A tyrosine flanked by alanines sits on a helix of the target, next to a stretch of strands and loops. Together they form the binding site considered here, on a DUF1857 domain-containing protein from Betaproteobacteria.

Target sequence: MRFEHLVEVNDPDNPLAFTLEREHLWAGLMARVEDSVPFLPGMVECRILSREAGAVERLLVFGAAEVRDRASYVEAEWVCFETRRTAQHAGGSLTIRIEEPEAGRLFLRFTYETSFAEPGDDPEAVAYVDYIRAAYHAADLDTLAVIRELAMARATH

The starting design is a 66-residue minibinder with three helices: MSEEEELIEKLKKAAIYLLKKHFGDSDPEDNYDLYAFKELMKEAFEENNVSTLATLIYLFPFLIKR

This is the structural model for those sequences.
């Protein structure tokens, strides 16, 4: 099942908030690549296993569970976190893309490719998909919040 | 209060659904990582830890077999 969430980065209704630029978003996404622990509550370790141009292999630890993924990216455009399909794991991906459809209006597009089955017309399955989508939206907003905190910590006034 | 409370309720319902669907008849020896993940999800559920529960639900489909 595929999920997509488009988040406007800066709140036009709050002009006093620190304005994030593409550079801030990219630095935040790379921070998530280098160490996802601040971004994903419950993760206790994020370790780079190997590096190549435009990609890294990683080990992610959640309690006793371990997950390997591959983070690949194009500078200032997008990052993709892909979990390999194995005998133990179904696999999937998250792509986060920086979009600027109008000058000064920045968005992050979160696109998930998951193993969840489509609910069809079963009302119970549809309701649980909506609950799962709420979890994805909360995680996406948490990612933007961490990016904002990192950018604000580096800024001087 | 009510927005965060509404969110945690949705997340708990999603967690119960995923746990019942995947572990009701499953053998944990077939997927050690998913069993360990289940224990984390139960802890976050009991603690009303919104952010941790959301993250674990988010990652769940990458860890399950179809």
């Amino acid at each position: 099942m595929r999920f997509e969430h488009l988040v406007e980065v800066n709140d036009p209704d709050n002009p006093l908030a620190f304005t994030l630029e593409r550079e801030h978003l990219w630095a935040g996404l790379m921070a998530r690549v280098e160490d996802s622990v601040p971004f994903l509550p419950g993760m206790v370790e994020c370790r780079i296993l190997s590096r190549e141009a435009g990609a890294v292999e990683r080990l992610l630890v959640f309690g006793a569970a371990e997950v390997r993924d591959r983070a690949s990216y194009v500078e200032a455009e997008w990052v993709c976190f892909e979990t390999r399909r194995t005998a133990q794991h179904a696999g999937g991906s998250l792509t986060i893309r920086i979009e600027e459809p109008e000058a000064g209006r920045l968005f992050l597009r979160f696109t998930y490719e998951t193993s969840f089955a489509e609910p069809g017309d079963d009302p119970e399955a549809v309701a649980y998909v909506d609950y799962i989508r709420a979890a994805y939206h909360a995680a996406d907003l948490d990612t933007l919040a961490v990016i904002r905190e990192l950018a604000m910590a580096r800024a001087t006034h | 209060m009510s927005e965060e409370e509404e969110l945690i309720e949705k997340l708990k319902k999603a967690a119960i659904y995923l746990l019942k669907k995947h572990f009701g008849d499953s053998d944990p020896e077939d997927n050690y990582d998913l069993y360990a993940f289940k224990e984390l999800m139960k802890e976050a559920f009991e603690e009303n830890n919104v952010s941790t529960l959301a993250t674990l639900i988010y990652l769940f489909p990458f860890l399950i077999k179809r």

All structures and binding outcomes here are computed by a prediction model, not measured. Each trial makes its swaps in the binder, working from the best design so far, and is judged against that design.

Binder Leu11, in the first helix, rests on target Ala135. What does L11Y do?

Prediction: The variant is inferior by the score and is dropped. No reliable pose emerges, so its contacts are unknown, but a ring may be too bulky this close to the target helix.

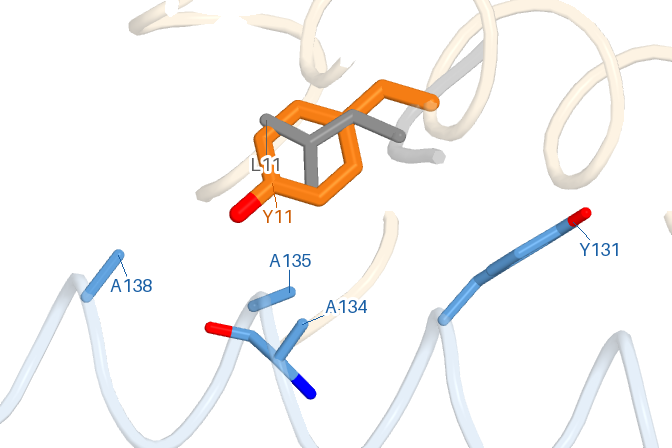
L11Y with target Tyr131, Ala134, Ala135 and Ala138, showing the old side chain in gray, the new in orange and the target's residues in blue. Here and below, any dashes link polar atoms that lie close in one sampled model; the text counts only contacts that most of the models share.

Binder Ser51 touches target Pro41, and binder Ala54 touches target Ala135. How does S51Q/A54N fare?

Prediction: The score hardly moves, and the starting design stays. Both amides keep the old partners, suggesting room for modest polar side chains.

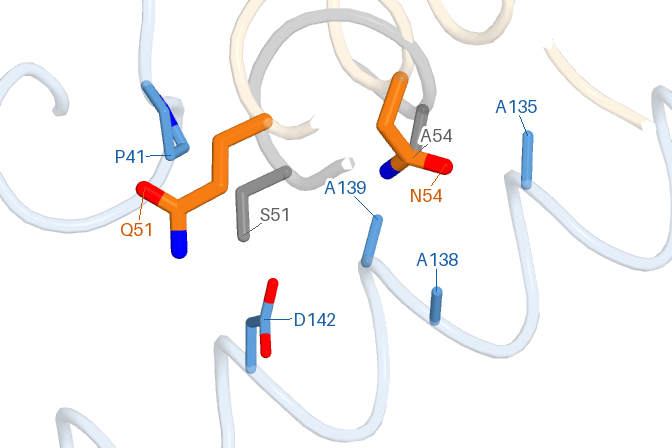
S51Q/A54N with target Pro41, Ala135 and Asp142.

Binder Tyr58, in the third helix, hydrogen-bonds to target Arg32 and packs against target Leu94, Tyr112 and Tyr136. What follows from Y58I?

Prediction: Predicted affinity increases greatly, making this the best design so far. Ile58 lies against target Ala135, Tyr136 and Ala139 and retains a backbone hydrogen bond to Tyr136. A smaller side chain may let the binder seat more comfortably, even at the cost of the tyrosine's contacts.

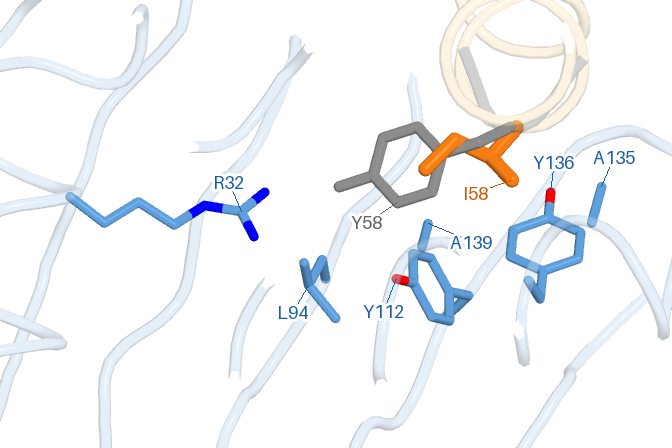
Y58I with target Arg32, Leu94, Tyr112, Ala135, Tyr136 and Ala139.

Binder Lys13 leans on target Tyr131, and binder Ala36 on target Ala64 and Ala65. Where does K13R/A36V lead?

Prediction: Predicted affinity decreases, and the pair is discarded. Arg13 still meets Tyr131, while Val36 only grazes the target's Ala65. The branched valine may fit poorly against that strand, though neither swap is tested alone.

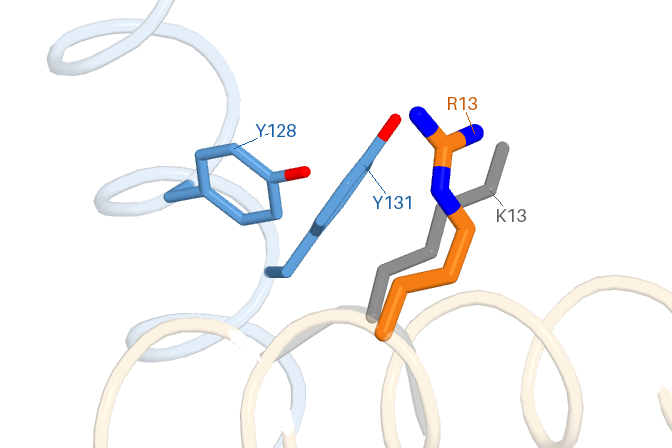
K13R with target Tyr128 and Tyr131.

Return to binder Leu11, beside target Ala135. What about L11W?

Prediction: This design is far inferior by the score and is rejected. Again there is no trustworthy pose. Both aromatic swaps at this position are consistent with a space too tight for rings.

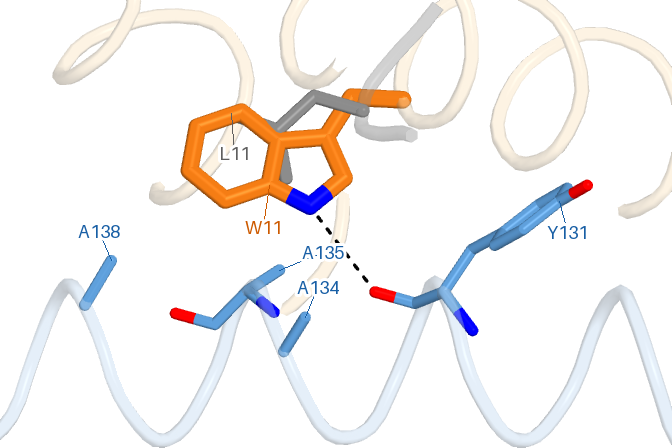
L11W with target Tyr131, Ala134, Ala135 and Ala138.

Binder Phe37 and Leu59 both contact the target's Phe62. What comes of F37M/L59Y?

Prediction: The pair is superior by the score and is carried forward. Met37 has no stable partner in this model, while Tyr59 spans target Leu40, Leu60 and Phe62. Wider coverage of that hydrophobic patch could explain the gain, but the two swaps share the credit.

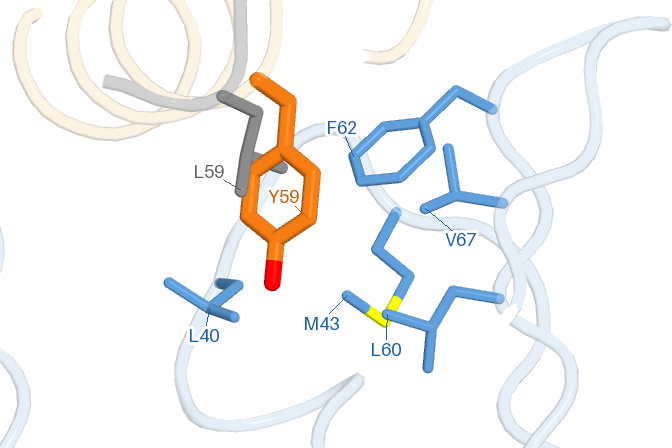
L59Y with target Leu40, Met43, Leu60, Phe62 and Val67.

Binder Ser51 now touches target Pro41 and hydrogen-bonds to target Asp142. Binder Arg66, in the tail, lies along the target loop from Arg85 to His89, near Arg85's like charge. What is the effect of S51A/R66F?

Prediction: Predicted affinity is essentially unchanged, so neither swap is kept. Ala51 gives up the hydrogen bond. Phe66 removes the charge pairing and spreads along the loop to target Ala90. These effects may be small, or they may cancel.

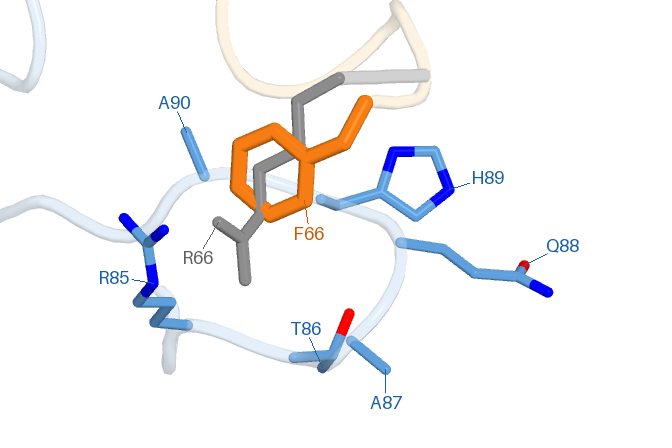
R66F with target Arg85, Ala87, Gln88, His89 and Ala90.

Binder Leu7 brushes target Ala134 and Ala138, while binder Ala14 sits against target Tyr131. How does L7A/A14N compare?

Prediction: There is a large decrease in predicted affinity, and the pair is set aside. Ala7 loses steady contact. Asn14 touches target Tyr131 and Ile132 and hydrogen-bonds to the Tyr131 backbone. That bond may not repay the cost of placing an amide on a nonpolar surface, and trimming Leu7 may also contribute.

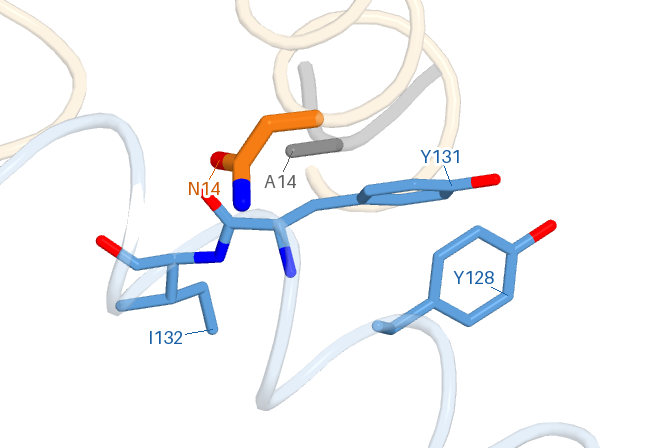
A14N with target Tyr128, Tyr131 and Ile132.

Binder Ala54 faces target Ala135, and binder Tyr59 covers target Leu40, Leu60 and Phe62. What happens with A54F/Y59W?

Prediction: By the score, the result is far inferior and goes no further. Phe54 reaches target Ala135, Ala138 and Ala139, and Trp59 keeps the tyrosine's partners. Yet binder Leu11 and Leu18 lose contacts, as though the added bulk displaces the first helix.

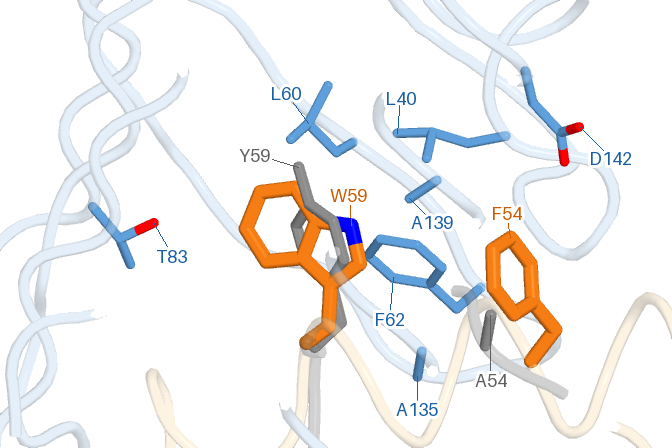
A54F/Y59W with target Leu40, Leu60, Phe62, Ala135 and Ala139.

Binder Leu18 touches target Phe116, and binder Ser51 meets target Pro41 and Asp142. What should we expect from L18I/S51P?

Prediction: The two designs score about level, and the earlier one stands. Ile18 adds a contact with target Ile132, while Pro51 keeps only Pro41. Proline is probably tolerated because this position is near the start of its helix.

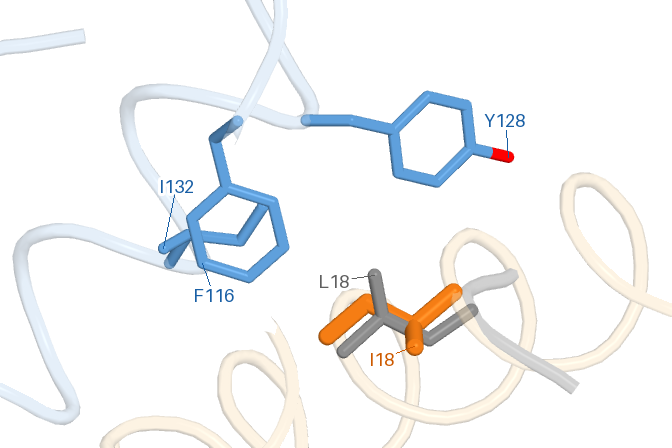
L18I with target Phe116, Tyr128 and Ile132.

Binder Tyr59 lies over target Leu40, Leu60 and Phe62, and binder Pro61 against target Phe116. How does Y59L/P61N turn out?

Prediction: Predicted affinity decreases sharply, so the pair is abandoned. Leu59 holds only the target's Phe62. Asn61 touches target Phe116 and Ile132 and hydrogen-bonds to target Tyr128 and Tyr136. Burying an amide among hydrophobic residues may cost more than those bonds return, although the loss of Tyr59 could matter too.

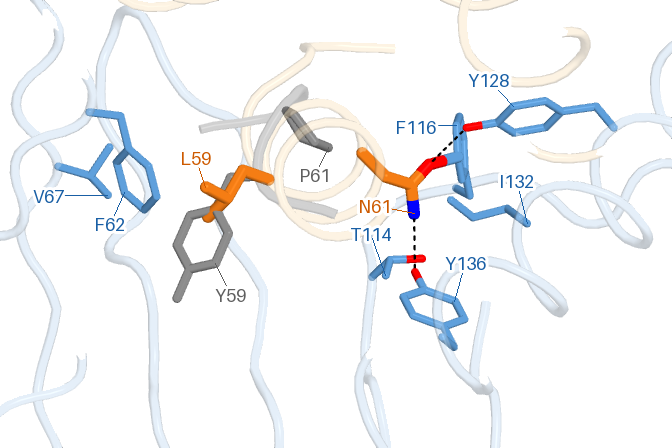
Y59L/P61N with target Phe62, Phe116, Tyr128, Ile132 and Tyr136.

In the tail, binder Ile64 and Lys65 only skim target Gln88 and His89. What does I64V/K65P bring?

Prediction: The score shows no real difference, and the pair is not retained. Val64 makes a backbone hydrogen bond with target Ala90, and Pro65 sits lightly by target Gln88 and Ala90. Side chains here seem to matter little.

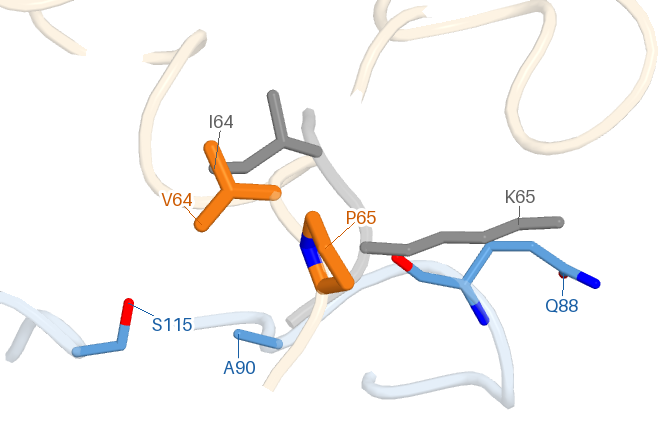
I64V/K65P, with the old binder laid onto the new pose, beside target Gln88, Ala90 and Ser115.

Binder Pro61 rests on target Phe116, and binder Ile64 is in slight contact with target Gln88 and His89. What is the verdict on P61I/I64A?

Prediction: Predicted affinity increases, and this becomes the best design so far. Ile61 meets target Phe116 and Ile132, while Ala64 bonds backbone to backbone with target Ala90. Binder Tyr17 also gains hydrogen bonds to target Asp122 and the Ala125 backbone. Val64 made the same Ala90 bond without evident benefit, which hints at the nonpolar packing of Ile61 without isolating it.

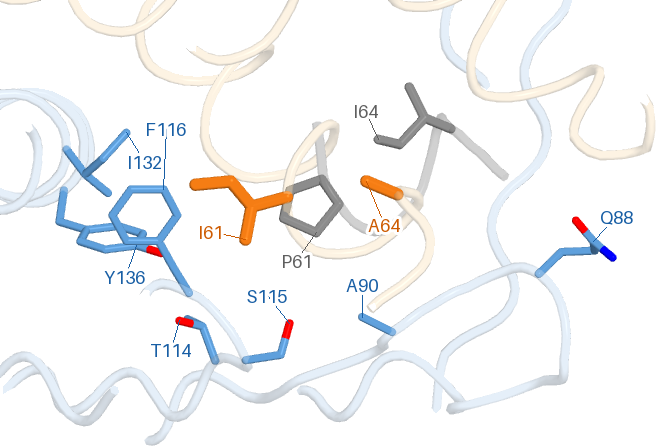
P61I/I64A with target Ala90, Phe116, Ile132 and Tyr136.

Binder Thr55 nestles against target Leu40, Pro41 and Phe62, and binder Leu63 against target Val67 and His89. What do we get from T55L/L63Q?

Prediction: The design is markedly inferior by the score and is dropped. Leu55 loses the target's Phe62, Gln63 makes only glancing contact, and the binder's first helix lets go of target Ala134. A poorly fitting leucine, a polar group on a hydrophobic spot, or both could be responsible.

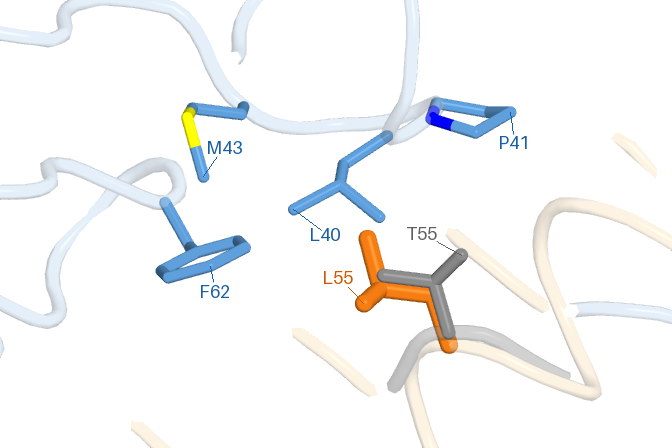
T55L with target Leu40, Pro41, Met43 and Phe62.

Binder Ile58 contacts target Tyr136, while binder Tyr59 now covers target Leu40, Leu60, Phe62 and Val67. Where does I58A/Y59I land?

Prediction: Predicted affinity holds roughly steady, so Ile58 and Tyr59 stay. Ala58 still meets Tyr136, but Ile59 keeps only the target's Phe62. The contacts do not explain why this costs so little. The result does suggest that the earlier gain at 58 comes from shedding tyrosine, and that a ring at 59 is not essential.

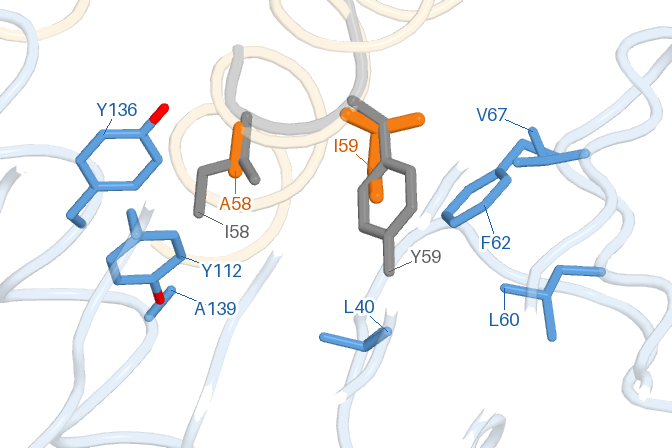
I58A/Y59I with target Leu40, Leu60, Phe62, Val67 and Tyr136.

Binder Ser51 touches target Pro41 and hydrogen-bonds to target Asp142. What does S51K change?

Prediction: The score is much the same, and serine remains. Lys51 forms a salt bridge with Asp142, while binder Tyr17 loses its hydrogen bonds to target Asp122 and Ala125. Charge pairs often gain little when they must compete with water, which may apply here.

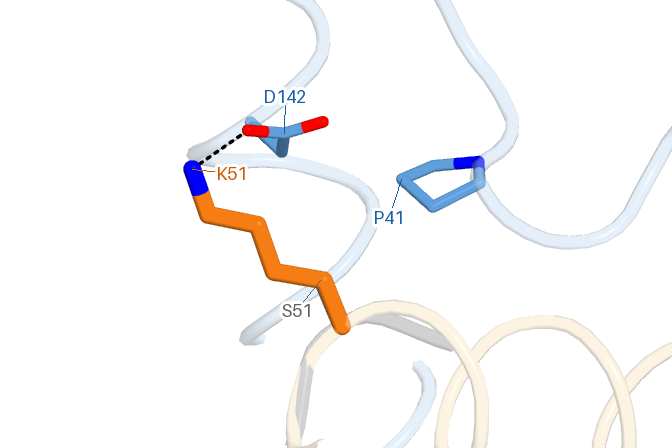
S51K with target Pro41 and Asp142.

Consider binder Thr55 again, against target Leu40, Pro41 and Phe62. How does T55V do?

Prediction: Predicted affinity barely shifts, and the swap is not adopted. Val55 keeps the target's Leu40 and Phe62. Valine is shaped much like threonine, so the hydroxyl appears dispensable.

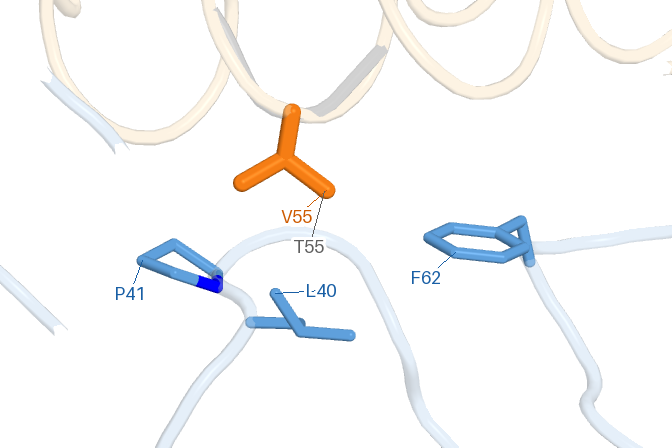
T55V with target Leu40, Pro41 and Phe62.

Binder Tyr32, in the second helix, has no lasting contact with the target. What results from Y32K?

Prediction: It is about even by the score, leaving the best design so far in place. Lys32 finds no steady partner either, which probably explains the indifference.

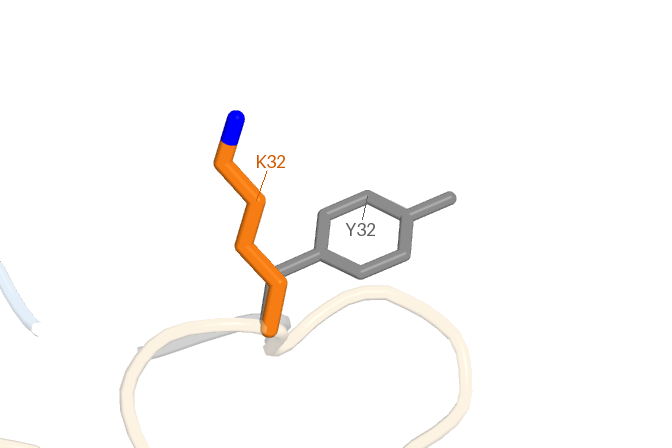
Y32K, with no target residue close enough to be drawn.

The best design overall carries F37M/Y58I/L59Y/P61I/I64A. It is far superior to the start by the score, and its interface is modelled with confidence.

Final sequence: MSEEEELIEKLKKAAIYLLKKHFGDSDPEDNYDLYAMKELMKEAFEENNVSTLATLIIYFIFLAKR

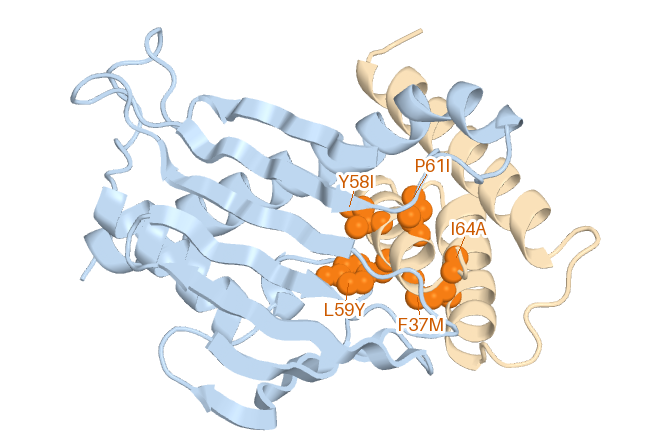
The final complex, with the target in pale blue, the binder in pale orange and side chains that differ from the start as orange spheres.

So what does this target want from a binder? The predictions favor close, mostly nonpolar packing by the third helix. The clearest preference is for an aliphatic residue in place of tyrosine at binder 58, against target Tyr136. Paired swaps support isoleucine at 61, by target Phe116 and Ile132, and a hydrophobic residue at 59, where tyrosine covers the most of the target's Leu40, Leu60, Phe62 and Val67. Threonine or valine suits 55. Binder Phe62, never varied, packs on target Thr83 and Gly91 to Ser93, and binder Leu63 covers target Val67 and His89.

In the first helix, the predictions favor keeping Leu11 and Ala14 against the target helix that runs through Tyr131 and Ala135, and avoiding rings at 11. They also discourage amides at 14, 61 and 63, large rings at 54 and 59 together, and leucine at 55, though that evidence comes only from paired swaps. Binder positions 32, 51, 65 and 66 appear permissive, and an extra hydrogen bond or salt bridge is no guarantee of higher predicted affinity.